Designing a minibinder for 7,8-dihydroneopterin aldolase

How can a small helical protein hold a surface where greasy side chains, acidic groups and exposed backbone lie close together? Burying the nonpolar parts is favorable, but any polar group covered along with them gives up water and needs a new partner. That is the problem at this site on 7,8-dihydroneopterin aldolase from Hyphomicrobiales, an enzyme of folate biosynthesis.

Target sequence: MSATDRLVLKDLAIFARHGLFDAEAELGQRFYIDVTVHADLSYAENADEADGTVNWADLVEVTTTAFTERRYKLIEAATAAIAKAVLAHFDRATHVRVEVRKPSAPIEALFAYTSVIIERDRA

Starting binder, 84 residues: GLKAAYDRAVNAANEYIRLAPDSDVAKLFKIRLKNLKLLYDHMQDNGITDGSSGEEALKAKAMFQEAAGQIETQALEQIRKLRQ

The two are predicted to dock like this:
């Protein structure tokens, strides 16, 4: 059994209105999300059956719904909501890593983005 | 090109700022324009032009085009909202 097997959703682009400033709520901005799900993939490897792995379409939908179902002032909270939702939806998942990147953070400086990374184990 | 995208973003955001200069949205556009200018100037200083094709140049151009496009699109939508 390999507890280190993982599936990666990288660079999922989502428009949302998160942020501390009221203008961020009014204007919105694009965020980019990476989700890494740790799960034992040995059954899917051997049986070549879709129910032995994490469904990509479900992962996208769960991530998008968790990120957009409400507005968060702090992307830390939005990131944590994704992690919680992924673990709640996918019984096979043992650990999740979520990164939310915010390229348009309202900080007067030259940078590619600010980001929050949250990791959670199944309780 | 890069200059045209820059000019469109600047023109749209400044028009919104002119119409609603004290709004929180105008304040946010001012910050975004300053960040866009910093990126534009950085690209100019490093010789990154419309024809540049190196990996770092393509990344900078893509980041710039996305930021500029977002500013233009959102400013025009906000202007439309003011005029309704």
């Amino acid at each position: 059994m390999s507890a280190t097997d993982r599936l990666v959703l990288k660079d999922l682009a989502i428009f949302a209105r998160h942020g501390l400033f009221d203008a961020e709520a009014e204007l919105g901005q694009r965020f980019y999300i990476d989700v890494t799900v740790h799960a034992d993939l040995s059954y899917a490897e051997n049986a070549d059956e879709a129910d032995g792995t994490v469904n990509w379409a479900d992962l996208v939908e769960v991530t998008t719904t968790a990120f957009t179902e409400r507005r968060y002032k702090l992307i830390e909270a939005a990131t944590a909501a994704i992690a919680k939702a992924v673990l709640a939806h996918f019984d096979r998942a043992t650990h999740v890593r979520v990164e939310v990147r915010k390229p348009s953070a309202p900080i007067e400086a030259l940078f590619a983005y600010t980001s929050v990374i949250i990791e959670r184990d199944r309780a | 090109g890069l200059k045209a995208a820059y000019d469109r973003a600047v023109n749209a955001a400044n028009e919104y700022i002119r119409l609603a200069p004290d709004s929180d949205v105008a304040k946010l556009f001012k910050i975004r324009l300053k960040n866009l200018k910093l990126l534009y100037d950085h690209m100019q200083d490093n010789g990154i032009t419309d024809g540049s094709s190196g990996e770092e140049a393509l990344k900078a151009k893509a980041m710039f085009q996305e930021a500029a496009g977002q500013i233009e699109t959102q400013a025009l939508e906000q202007i439309r909202k003011l005029r309704q």

The binder's second and third helices face the target, mainly its short helix around Leu27 and its loop from Pro103 to Ala112. All structures and binding outcomes here are computer predictions, not measurements. Each candidate is made from, and compared with, the best design so far, called the template.

Q: What does phenylalanine do in place of Gln74, on the binder's third helix?

A: Predicted affinity decreases. Gln74 lies against the target's Leu27 and hydrogen-bonds to the backbone of Leu27 and Gly28. The candidate has no reliable pose, but a phenyl ring cannot make those bonds, which may explain the loss.

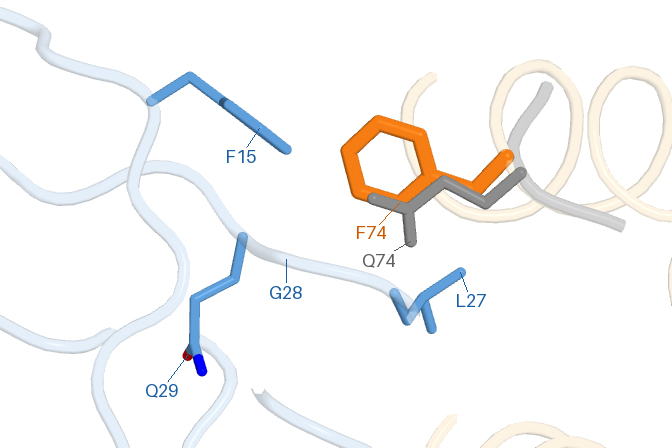
Phenylalanine in place of Gln74 near target Phe15, Leu27, Gly28 and Gln29, with the old side chain gray, the new one orange and target residues blue. Here and below, any dashes link polar atoms that lie close in one sampled model; the discussion ignores those that don't recur across predictions.

Q: What about lysine in place of Glu66, on the same helix?

A: The edit is predicted to destabilize the complex. Glu66 hydrogen-bonds to the target's Tyr32. Where lysine would sit is uncertain, but it cannot accept a hydrogen bond, and it may bring positive charge close to the target's Arg30.

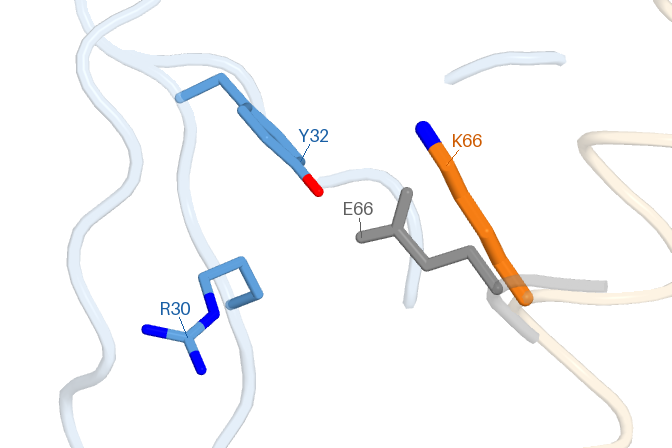
Lysine in place of Glu66, with target Arg30 and Tyr32.

Q: And glutamine in place of Glu66?

A: Predicted affinity is essentially unchanged, and the template stays. Glutamine keeps the hydrogen bond to the target's Tyr32, suggesting that this bond matters more than the negative charge.

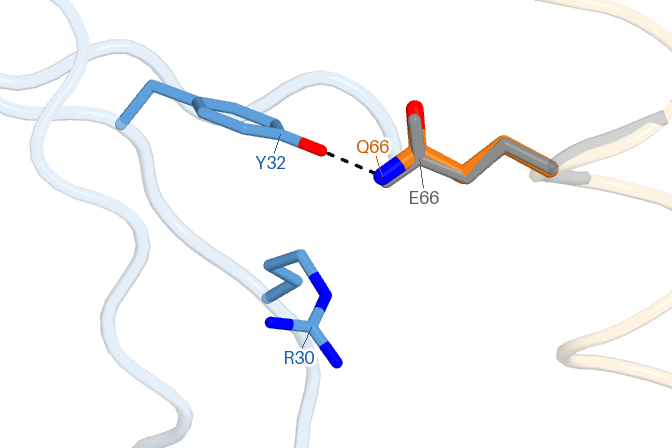
Glutamine in place of Glu66, with target Arg30 and Tyr32.

Q: How does the binder fare with tryptophan in place of Leu39 and isoleucine in place of Gln74?

A: Its predicted affinity decreases. On the second helix, Trp39 keeps leucine's contact with the target's Leu110, reaches Phe111 and Ala112, and hydrogen-bonds to the Phe111 backbone. Ile74 touches Phe15 and Leu27 but gives up glutamine's backbone bonds. Elsewhere, the binder's Arg32 bonds to the Gly28 backbone, and its Asp24 no longer sits near the like-charged Asp22. Losing Gln74 may outweigh these gains, though neither edit is isolated.

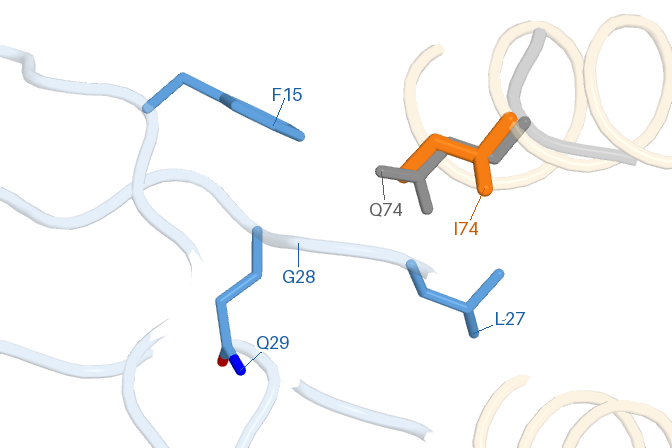
Isoleucine in place of Gln74, with target Phe15, Leu27, Gly28 and Gln29.

Q: What follows from isoleucine in place of Val25, on the second helix, with arginine in place of Glu66?

A: The pair is predicted to destabilize the complex. Val25 touches the target's Glu26 and Leu27, whereas isoleucine touches only Glu26. Arg66 forms a salt bridge with the target's Asp11 and rests against Tyr32 without the former hydrogen bond. The binder's Lys81 also loses its salt bridge to Glu26. Any of these losses could contribute.

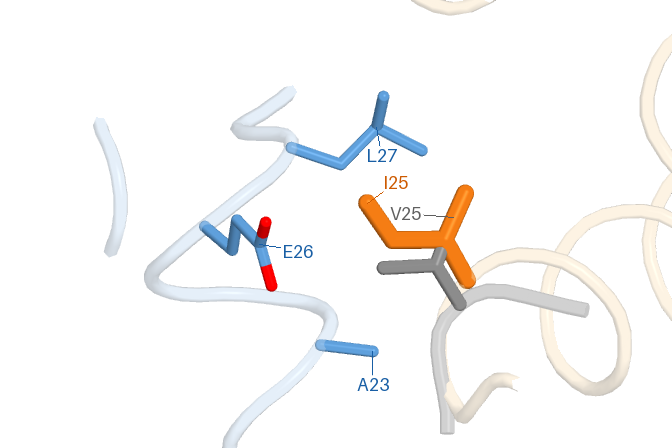
Isoleucine in place of Val25, with target Ala23, Glu26 and Leu27.

Q: What happens with lysine in place of Leu28, on the second helix?

A: Predicted affinity decreases sharply. Leu28 nestles against the target's Ala23, Glu24 and Leu27. No dependable pose emerges for lysine, but burying a charge in this largely nonpolar spot would probably be costly, even with Glu24 nearby.

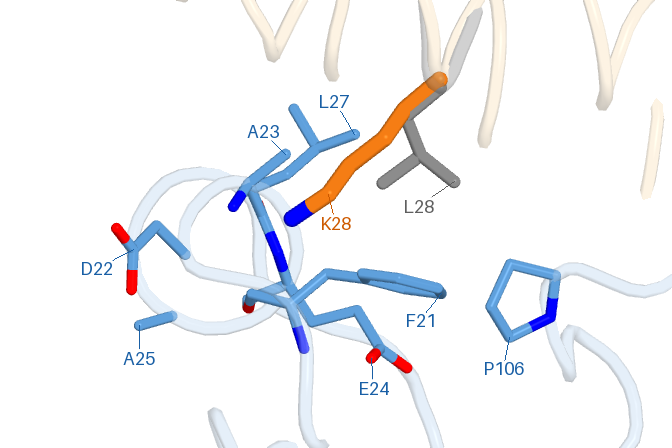
Lysine in place of Leu28, laid onto the earlier design's pose, with target Phe21 through Ala25, Leu27 and Pro106.

Q: How does glutamine fare in place of Leu28?

A: It is predicted to destabilize the complex, though less than lysine. The pose is again uncertain. Even an uncharged amide may be too polar to replace leucine against the target's Ala23 and Leu27.

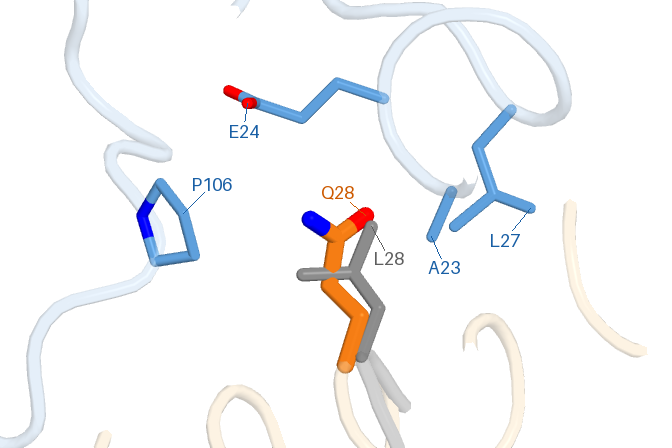
Glutamine in place of Leu28, with target Ala23, Glu24, Leu27 and Pro106.

Q: What comes of phenylalanine in place of Ile31 and tyrosine in place of Gln78?

A: There is a large decrease in predicted affinity. Ile31, on the second helix, meets the target's Pro106, while Gln78, on the third, meets Leu27. The rings may crowd these contacts, but without a trustworthy pose the cause remains open.

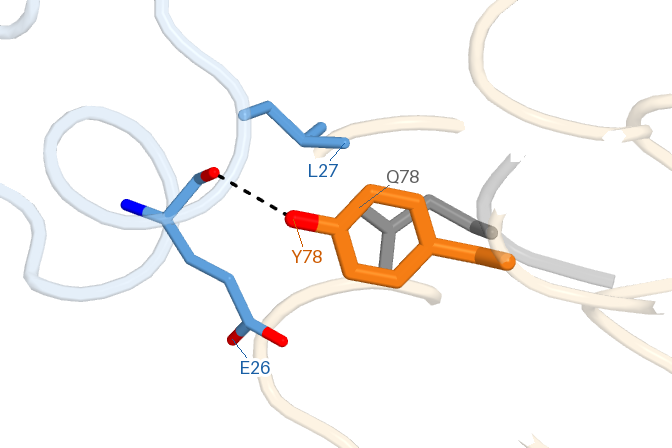
Tyrosine in place of Gln78, with target Glu26 and Leu27.

Q: What about phenylalanine in place of Leu28, with arginine in place of Lys81?

A: Together they are predicted to destabilize the complex. Phe28 keeps the target's Ala23 and reaches Phe21 and Pro106, but leaves Glu24 and Leu27. On the third helix, Arg81 only grazes Glu26, where lysine makes a salt bridge. Either edit could be responsible.

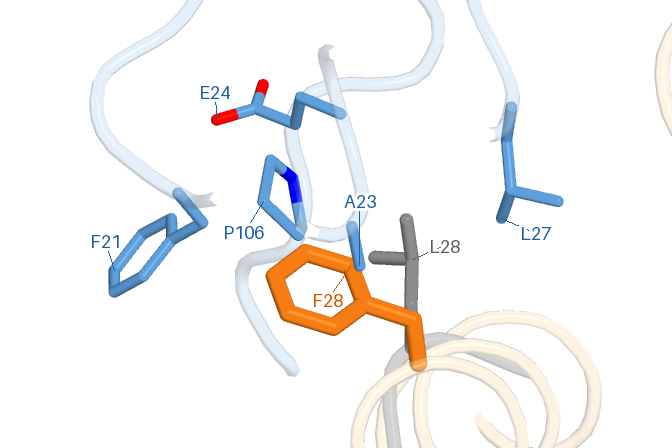
Phenylalanine in place of Leu28, with target Phe21, Ala23, Glu24, Leu27 and Pro106.

Q: What does phenylalanine in place of Ile31 do by itself?

A: Predicted affinity decreases. The pose is unresolved, but a ring may fit the target's Pro106 less well than isoleucine does. The decrease is smaller than when Tyr78 accompanies it, suggesting that the tyrosine adds a penalty.

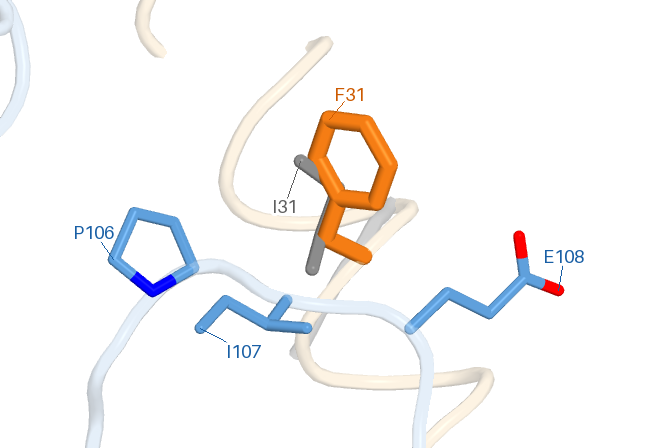
Phenylalanine in place of Ile31, with target Pro106, Ile107 and Glu108.

Q: And tyrosine in place of Val25?

A: This is predicted to destabilize the complex greatly. Valine sits against the target's Glu26 and Leu27, and the space there may be too tight for tyrosine. No reliable pose is available to check that inference.

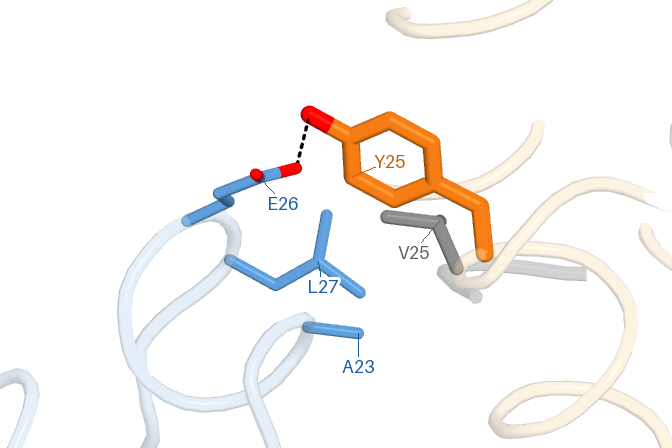
Tyrosine in place of Val25, with target Ala23, Glu26 and Leu27.

Q: What is the effect of tyrosine in place of Phe29 and glutamine in place of Leu38, both on the second helix?

A: Predicted affinity decreases steeply. Phe29 covers the target's Leu27, and Leu38 its Ala109. Both edits add polar groups at nonpolar contacts, a plausible cost, but the pose is uncertain and their effects cannot be separated.

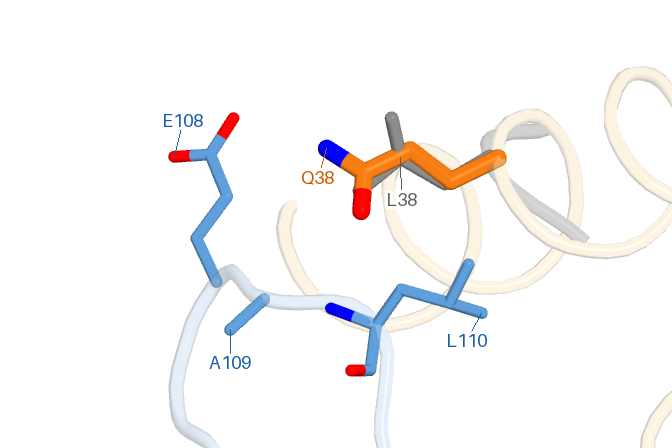
Glutamine in place of Leu38, with target Glu108, Ala109 and Leu110.

Q: What does methionine do in place of Leu28?

A: Predicted affinity increases, and this candidate becomes the template. Methionine gives up the target's Glu24 but keeps Ala23 and Leu27 while reaching Phe21 and Pro106. The binder's Gln78 also gains a hydrogen bond to Glu26. A flexible, nonpolar chain seems able to link the target's helix and loop without abandoning Leu27, as phenylalanine does.

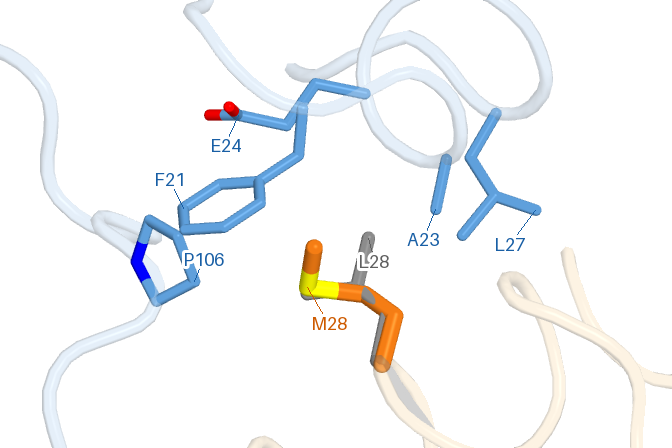
Methionine in place of Leu28, with target Phe21, Ala23, Glu24, Leu27 and Pro106.

Q: What about arginine in place of Asn35, on the second helix?

A: The edit is predicted to stabilize the complex and is carried forward with Met28. Asparagine hydrogen-bonds to the backbone of the target's Ile107 and Ala109. Arginine keeps those bonds, adds others to the backbone of Pro103 and Phe111, and lies against Ile107 and Phe111. Its long reach and hydrogen-bond donors probably suit the loop's exposed carbonyls.

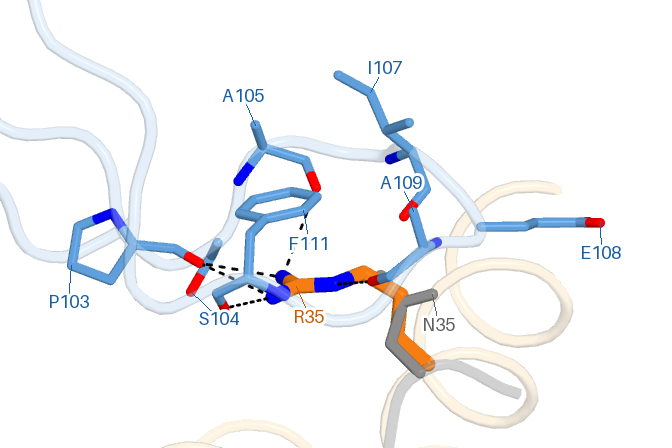
Arginine in place of Asn35, with target Pro103 through Ala105, Ile107 through Ala109, and Phe111.

Q: What follows from leucine in place of Ala60 and glutamine in place of Met63, both on the third helix?

A: Predicted affinity increases, and both edits join the template. Gln63 trades methionine's contact with the target's Ala112 for a hydrogen bond to the Phe111 backbone. Position 60 has no persistent target contact with either side chain. The new bond may help, or leucine may act within the binder, so neither edit can take sole credit.

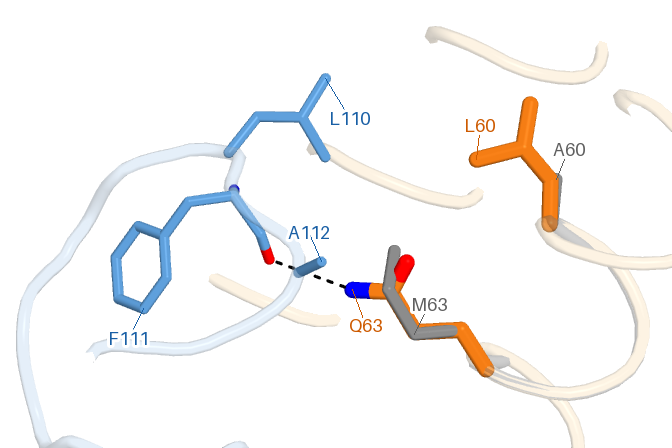
Glutamine in place of Met63 and leucine in place of Ala60, with target Leu110, Phe111 and Ala112.

Q: And arginine in place of Lys34, on the second helix?

A: The predicted stability of the complex is about the same, so the template keeps lysine. Both side chains lie along the target's Glu108 and form a salt bridge with it, so either positive group appears to serve.

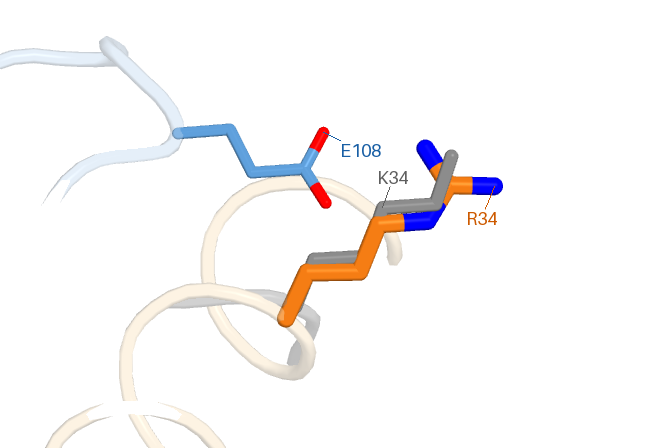
Arginine in place of Lys34, with target Glu108.

The best design overall carries Met28, Arg35, Leu60 and Gln63. Its predicted binding is far better than the starting binder's, and its interface is modelled with confidence.

Final sequence: GLKAAYDRAVNAANEYIRLAPDSDVAKMFKIRLKRLKLLYDHMQDNGITDGSSGEEALKLKAQFQEAAGQIETQALEQIRKLRQ

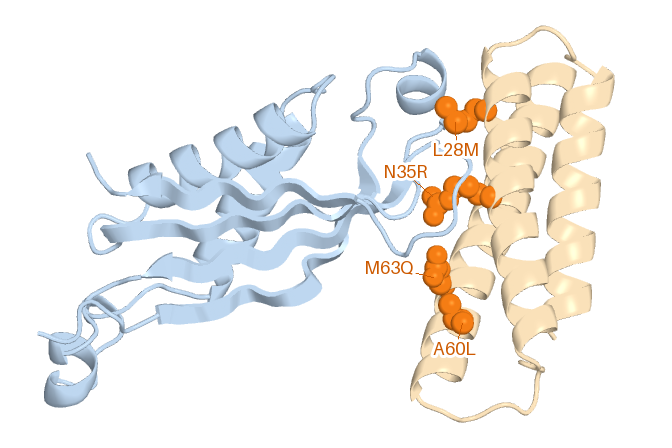
The final complex, with the target pale blue, the binder pale orange and the side chains that differ from the start as orange spheres.

The predictions favor a closely fitted nonpolar cluster around the target's Leu27 and Pro106: small Val25, flexible Met28, Phe29 and aliphatic Ile31. Farther along the binder, Leu38 meets the target's Ala109, while Leu39 and His42 cover Leu110.

They also favor hydrogen-bond donors facing the target's backbone. In the final model, Arg35 bonds to Pro103, Ala105, Ala109 and Phe111, Gln63 to Phe111, and Gln74 to Leu27 and Gly28. Position 66 takes glutamate or glutamine for the target's Tyr32, and the final Glu66 also forms a salt bridge with Arg30. Lysine or arginine at 34 pairs with the target's Glu108, while Lys81 and Gln78 engage Glu26.

The predictions disfavor polar side chains at binder position 28, aromatic rings at 25 and 31, nonpolar replacements for Gln74 and positive charge at 66, although some of that evidence comes from paired edits or uncertain poses.